Fitting a nanobody to a mixed aromatic and acidic site

The chosen site on this glyoxylase I family protein from Bacillota poses two chemical problems at once. Its strands expose aromatic and aliphatic side chains that a binder can bury, while nearby acids and amides need polar partners if they are to give up their water.

Target sequence: MMNPIPKEPSLHHVGMTSYHFDETVKFYQEGLGFTIKHIWGRDQRVYMMDMGDGSCIEVFEGGGEDVPASGRWLHVALRTDDIHASYNRALDAGGKPKLAPTFADILEAQPKPVYMYFAYVVGFDGEEIEFIQEVEGPEA

Starting nanobody: EVQLVESGGGLVQAGGSLGLSCSASGLTSFIFSMGWYRQAPGKQREFVARILFPGIPKYADTVKGRFTISRDNAKNTVYLQMNSLKPEDTAVYYCSSSRGLDEDYWGQGTLVTVSS

Modelled complex:
Amino acid sequence: MMNPIPKEPSLHHVGMTSYHFDETVKFYQEGLGFTIKHIWGRDQRVYMMDMGDGSCIEVFEGGGEDVPASGRWLHVALRTDDIHASYNRALDAGGKPKLAPTFADILEAQPKPVYMYFAYVVGFDGEEIEFIQEVEGPEA
Amino acid sequence: EVQLVESGGGLVQAGGSLGLSCSASGLTSFIFSMGWYRQAPGKQREFVARILFPGIPKYADTVKGRFTISRDNAKNTVYLQMNSLKPEDTAVYYCSSSRGLDEDYWGQGTLVTVSS
């Protein structure tokens, strides 16, 4: 018997580094049909690119030119409606803390500011898993 | 208000090593970018290194292979390990942080002197 579908986090994005940033972004837009959800950064740009269903590729400009292709993918982020519950459950199951739930605001993000709580845990093979809870803005 | 405090500066012989640290306080939100700039007397402030969370460093060409930047997110602290130091590295080193394009915070600076 299958277990009932729990109220679980779902995919938000997969992070990566891109040394050939302009070429990669153009290919993702023109070749794969991705759109830009938001961007930020100055001389180390970060693009959040929607893959068509609300899940995203987060592209960080930089990284090594000679990094093996399998080493370009950095982390998986899971969207959650209760970041403290998600984070604590992961730790209870043996995950290692990297960043406890923390508030972030990216005020220069285009087209509009981004507000979120996010957290990181590390799995048994060293893989990094982010939890992200998008919010509308800071408390008034 | 956000305050950045550098430490670790001093006098070191050429070829030596020195570690700098910078602690941030007064934060109301996460700082994605922390880094280091330096300014030698009579020169413009120049970029040295930056680390973007979750751990992506960037270095000026003049320090690549010699300097290593890292951060401790629990302590809101950024570190700069400087190896194989040269007299040309003599400068006041400033900690910086940014939440984005134009929101830079700066420390007061720590002097590093590299003697031949």

Both chains are numbered sequentially, without an antibody numbering scheme. All structures and effects come from comparing computed models, and none is measured. Each trial mutates the parent, meaning the best nanobody so far.

The first trial combines F32L in CDR1 with R50K and L52R in CDR2. Binder Phe32 lies against target Trp40 and neighbouring hydrophobic residues, Arg50 pairs with target Asp43, and Leu52 touches target Trp40, Gln44 and Phe60. Predicted binding is essentially unchanged, and the parent stays. The variant cannot be placed reliably, so its contacts offer no explanation.

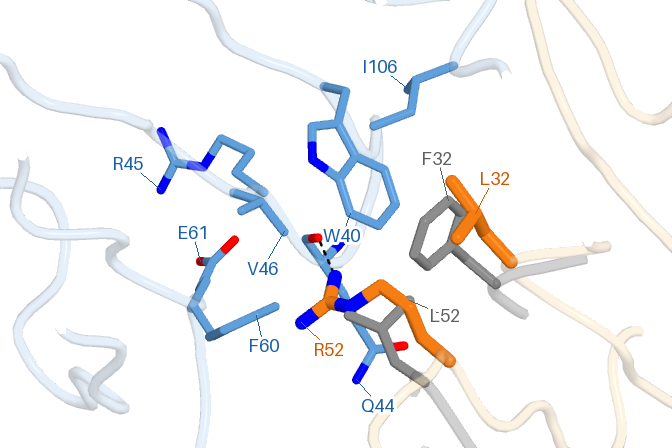
L52R and F32L near target Trp40, Phe60 and Ile106, with old side chains gray, new ones orange and target residues blue. These views use one predicted model apiece and draw its polar contacts as dashes; the text follows the consensus of the predictions, so the two can differ.

Trial 2 makes S29N and L52I. Binder Ser29 touches target Phe103 and hydrogen-bonds to Asp105, while Leu52 sits against target Trp40, Gln44 and Phe60. Predicted binding is much stronger, and this becomes the parent. Asn29 rests on target Asp105, and Ile52 keeps leucine's partners. Framework Tyr37 and Phe47 now meet target Asp43, Tyr37 through a hydrogen bond, while the Arg50 salt bridge and a backbone bond from binder Phe30 disappear. The gain may reflect a reseating of the whole nanobody.

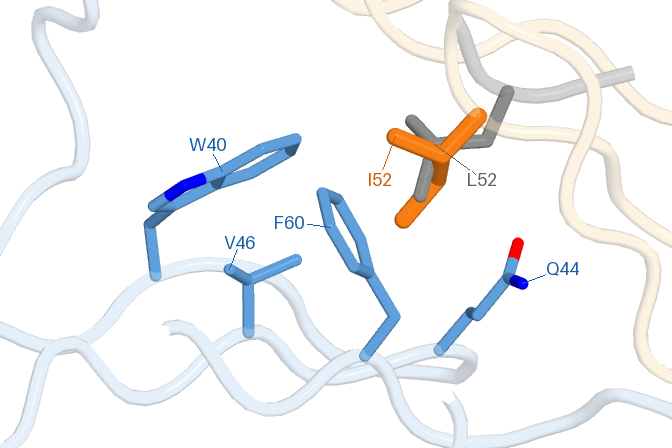
L52I beside target Trp40, Gln44, Val46 and Phe60.

Trial 3 introduces F30Y and D102Y. Binder Phe30 covers target Thr102, Ala104 and Phe118, whereas Asp102 in CDR3 has no stable partner. The pair is predicted to impair binding. Binder Tyr102 reaches target Glu108, but Tyr30 loses target Ala104. Binder Asp104 also loses its salt bridge to target Arg42, and binder Glu103 approaches target Asp43, so poorer electrostatics may contribute.

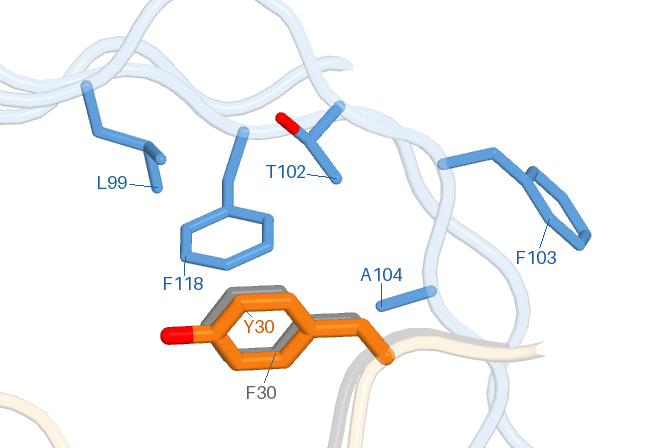
F30Y with target Leu99, Thr102, Ala104 and Phe118.

In trial 4 the mutations are F32L, S98D and R99K. Binder Phe32 spans target Trp40, Ala104, Ile106, Met116 and Phe118. In CDR3, Ser98 grazes target Glu108 and Arg99 now has no lasting contact. Predicted binding is stronger, and all three are carried forward. Leu32 retains only target Trp40 and Ile106, and Asp98 brushes target Asp105. Lys99 binds both the carboxylate and the backbone of Asp105, a plausible but unisolated source of the gain.

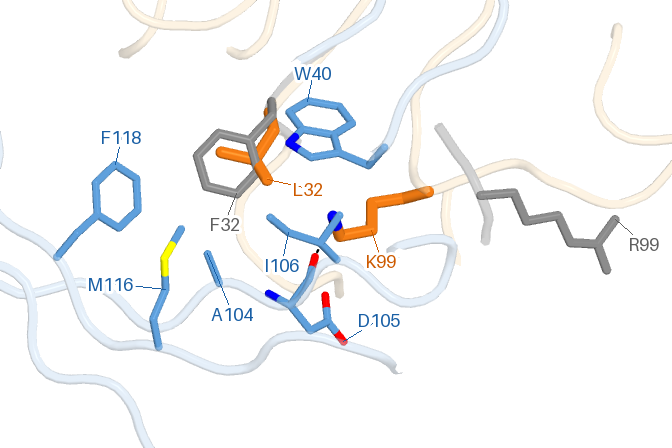
F32L and R99K near target Trp40, Asp105 and Ile106.

Trial 5 brings together N29F, F53L and P54E. Binder Asn29 now touches target Phe103 and hydrogen-bonds to Asp105, Phe53 lies on target Leu99, Phe118 and Tyr120, and Pro54 skims target Lys98, Tyr120 and Glu128. The set is predicted to impair binding severely. Neither Phe29 nor Glu54 finds a stable partner, and Leu53 loses target Leu99. A lost hydrogen bond, reduced hydrophobic cover and an acid near target Glu128 could each matter.

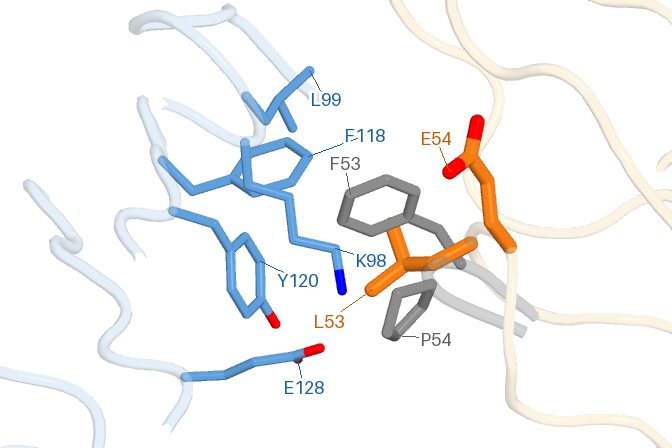
F53L and P54E with target Leu99, Phe118, Tyr120 and Glu128.

Trial 6 makes I51H and P57T in CDR2. Binder Ile51 has only glancing contact with target Gln44, and Pro57 shares a backbone hydrogen bond with target Gly63. Predicted binding is weaker. Both contacts survive, but binder Lys58 no longer rests against target Asp43, nor Lys64 against target Tyr19, suggesting an indirect shift of the loop.

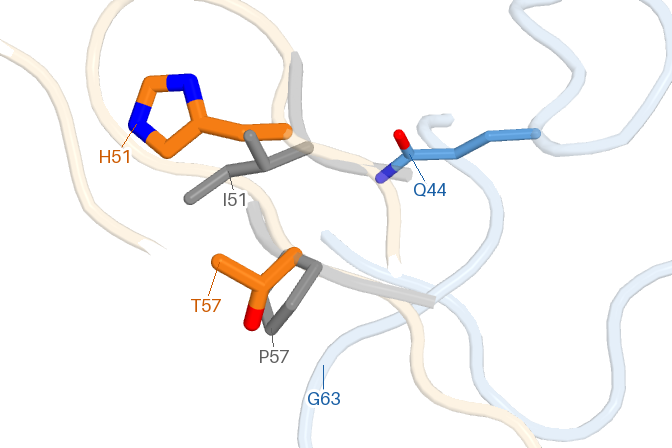
P57T and I51H beside target Gln44 and Gly63.

Trial 7 combines I52F, I56Y and K99R. Binder Ile52 lies against target Trp40, Gln44 and Phe60, Ile56 against target Thr17, Phe60 and Leu74, and Lys99 pairs with target Asp105. Much weaker binding is predicted. No dependable pose emerges, though two new rings beside target Phe60 could crowd the site.

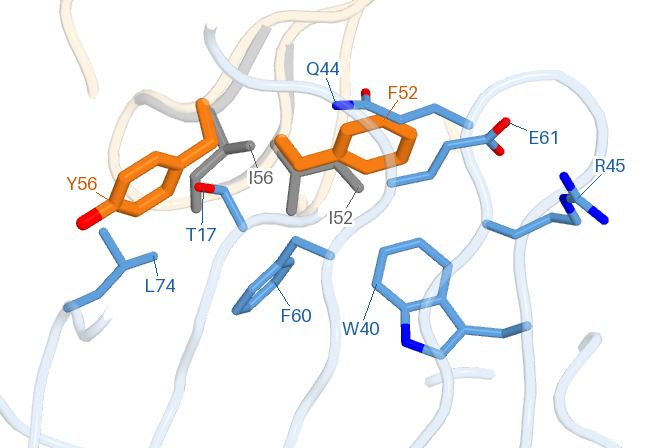
I56Y and I52F overlaid on the parent's pose, near target Thr17, Trp40, Phe60 and Leu74.

F53L, I56T and K58L make up trial 8. Binder Phe53 and Ile56 cover the hydrophobic surfaces around target Phe118 and Phe60 respectively, while Lys58 bonds to the backbone of target Asp43 and forms a salt bridge with Glu61. The combination is predicted to impair binding greatly. Its placement is uncertain, but it plausibly sacrifices both nonpolar surface and a charge pair.

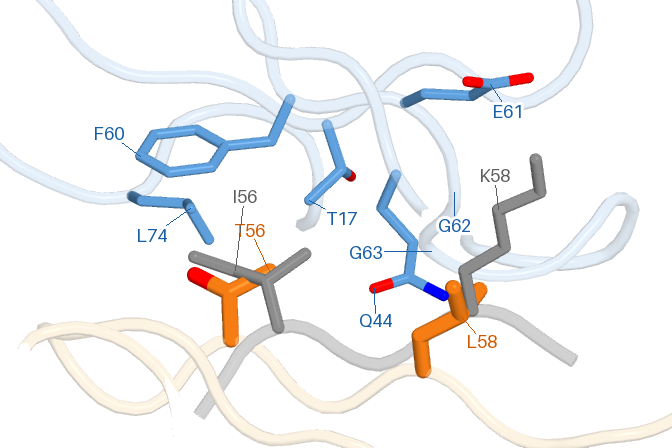
I56T and K58L with target Thr17, Gln44, Phe60 and Glu61.

Trial 9 introduces I56V, P57T and D102S. Binder Ile56 touches target Thr17, Phe60 and Leu74, Pro57 bonds to the backbone of target Gly63, and Asp102 remains unpartnered. These mutations are predicted to improve binding and define the new parent. Val56 exchanges target Leu74 for Gly62, Thr57 keeps the backbone bond, and Ser102 stays free. Binder Pro54 settles onto target Phe60, perhaps because the smaller valine lets the loop sit closer. Since P57T also appears in trial 6, I51H becomes the likelier cause of that loss.

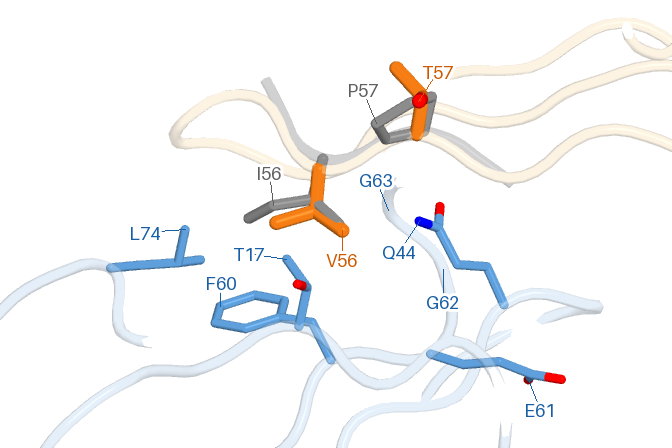
I56V and P57T near target Thr17, Phe60, Gly62 and Gly63.

Trial 10 alters CDR1 with F30G and L32W. Binder Phe30 now covers target Leu99, Thr102 and Phe118, and Leu32 touches target Trp40 and Ile106. Predicted binding is far weaker. Gly30 makes only faint contact, Trp32 holds no stable partner, and binder Asn29 and Ser33 lose packing too. Removing one ring while adding a larger one nearby apparently unseats the loop.

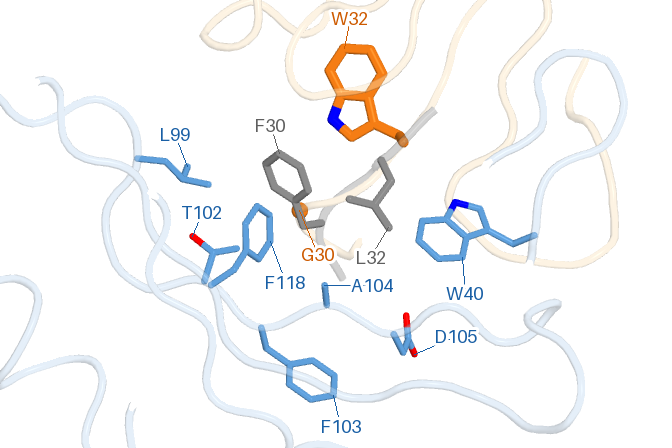
F30G and L32W with target Trp40, Leu99, Thr102 and Phe118.

In trial 11 the mutations are F30V, S96L and K99N. Binder Phe30 rests on the patch around target Phe118, Ser96 makes no regular contact, and Lys99 pairs with target Asp105. The result is much weaker predicted binding, with no trustworthy pose. Valine probably covers less of the patch, and neutral asparagine cannot form the salt bridge.

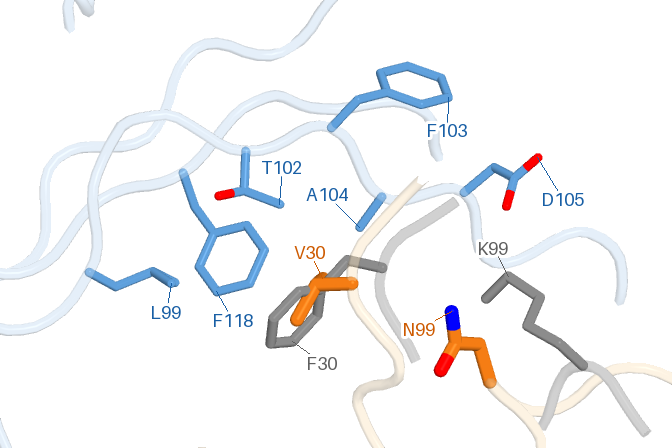
F30V and K99N near target Leu99, Thr102, Asp105 and Phe118.

Trial 12 pairs L32M with I51L. Binder Leu32 meets target Trp40 and Ile106, and Ile51 just reaches target Gln44. The pair is predicted to impair binding. Met32 adds contacts with target Met116 and Phe118 and Leu51 still grazes Gln44, so the contacts do not explain the loss. As in trial 6, replacing Ile51 may disturb the support for CDR2.

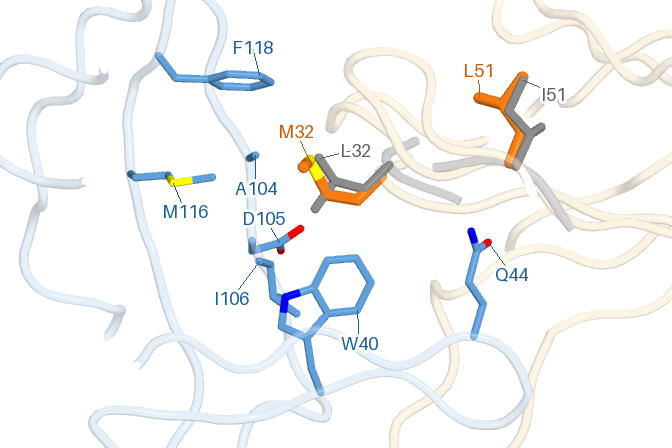
L32M and I51L with target Trp40, Gln44, Ile106, Met116 and Phe118.

Trial 13 makes F30Y, R50V and F53Y. Binder Phe30 and Phe53 share target Leu99 and Phe118, and Arg50 lies along target Gln44. Binding is predicted to be far weaker, and the model cannot settle on a pose. Burying hydroxyl groups on a nonpolar patch may be costly, although the loss of Arg50 could also be responsible.

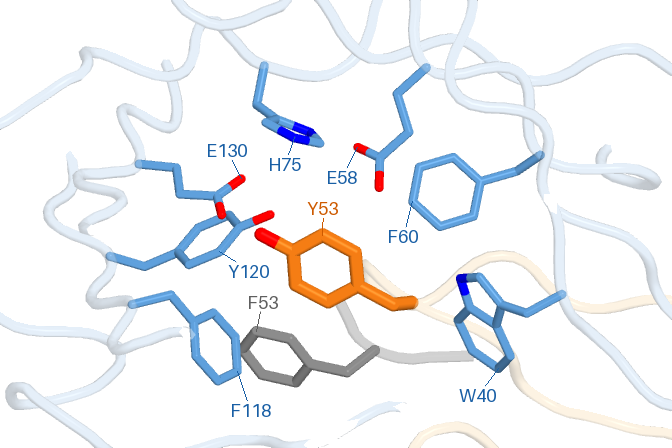
F53Y overlaid on the parent's pose, near target Phe60, His75, Phe118 and Tyr120.

Trial 14 combines N29S, I52F and V56I. Binder Asn29 hydrogen-bonds to target Asp105, while Ile52 and Val56 both touch target Phe60. The set is predicted to impair binding sharply. Ser29 keeps the hydrogen bond, Phe52 extends to target Arg45 and Val46, and Ile56 regains target Leu74, but binder Pro54 leaves Phe60. Extra bulk may displace CDR2, which would also fit trial 7.

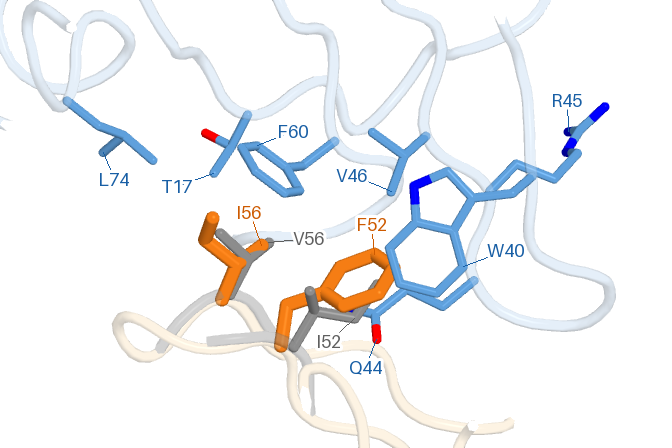
V56I and I52F beside target Trp40, Val46, Phe60 and Leu74.

N29D, P54Y and S96R form trial 15. Binder Asn29 contacts target Phe103 and Asp105, Pro54 rests on target Phe60 and Tyr120, and Ser96 has no fixed partner. Predicted binding is much weaker. Without a reliable pose, repulsion between Asp29 and target Asp105 and crowding by Tyr54 remain conjectures.

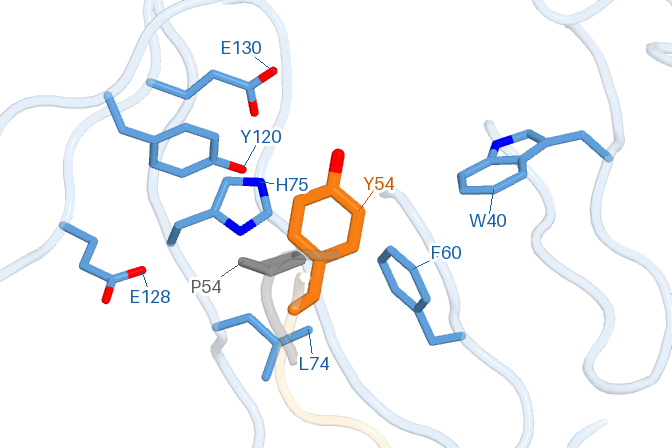
P54Y with target Trp40, Phe60, His75 and Tyr120.

Trial 16 introduces P54Q and V56A. Binder Pro54 touches target Phe60 and Tyr120, and Val56 touches target Thr17, Phe60 and Gly62. The mutations are predicted to impair binding heavily. Gln54 keeps proline's partners, while Ala56 loses target Thr17 and Gly62 but retains the backbone bond to target Gln44. Alanine may leave a gap, and glutamine lacks proline's rigidity.

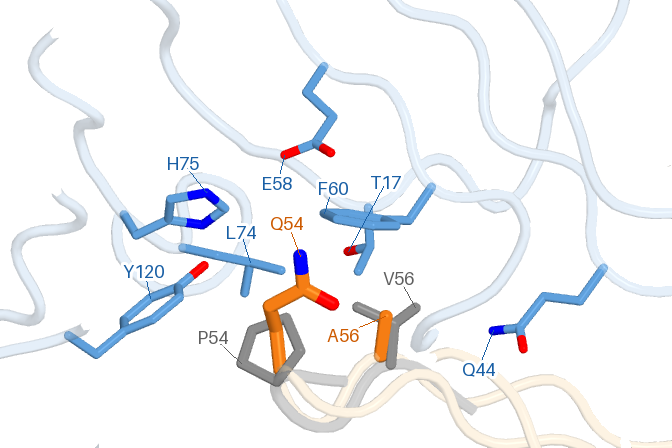
V56A and P54Q near target Thr17, Phe60, Leu74 and Tyr120.

The best design overall comes from trial 9 and carries S29N, F32L, L52I, I56V, P57T, S98D, R99K and D102S. Its predicted binding is much stronger than the starting nanobody's, although the modelled interface is only moderately certain.

Final nanobody: EVQLVESGGGLVQAGGSLGLSCSASGLTNFILSMGWYRQAPGKQREFVARIIFPGVTKYADTVKGRFTISRDNAKNTVYLQMNSLKPEDTAVYYCSSDKGLSEDYWGQGTLVTVSS

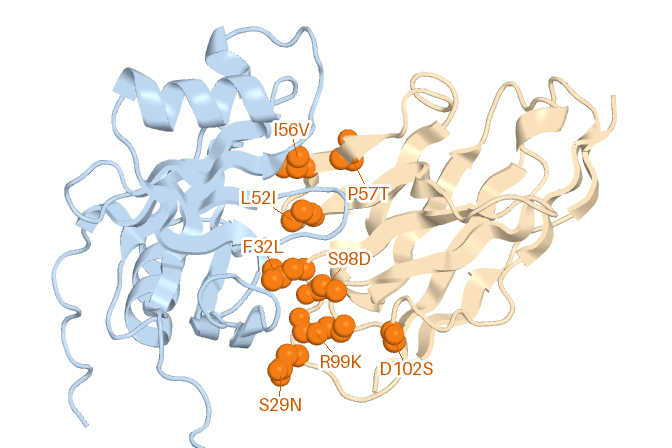
The final complex, with the target pale blue, the binder pale orange and side chains that differ from the start as orange spheres.

Because the mutations come in groups, the lessons for single positions are inferences. The predictions favor phenylalanine at binder positions 30 and 53, over target Leu99 and Phe118, and compact nonpolar residues around target Trp40 and Phe60, namely binder Leu32, Ile52, Pro54 and Val56. At the rim they favor polar partners: binder Asn29 and Lys99 for target Asp105, Lys58 for target Glu61, and framework Tyr37 for target Asp43. They weigh against replacing either phenylalanine or binder Ile51, placing large rings at binder positions 32, 52, 54 or 56, shrinking position 56 to alanine, and removing the charge at 58 or 99. In these models the target prefers a close fit with paired charges to added bulk.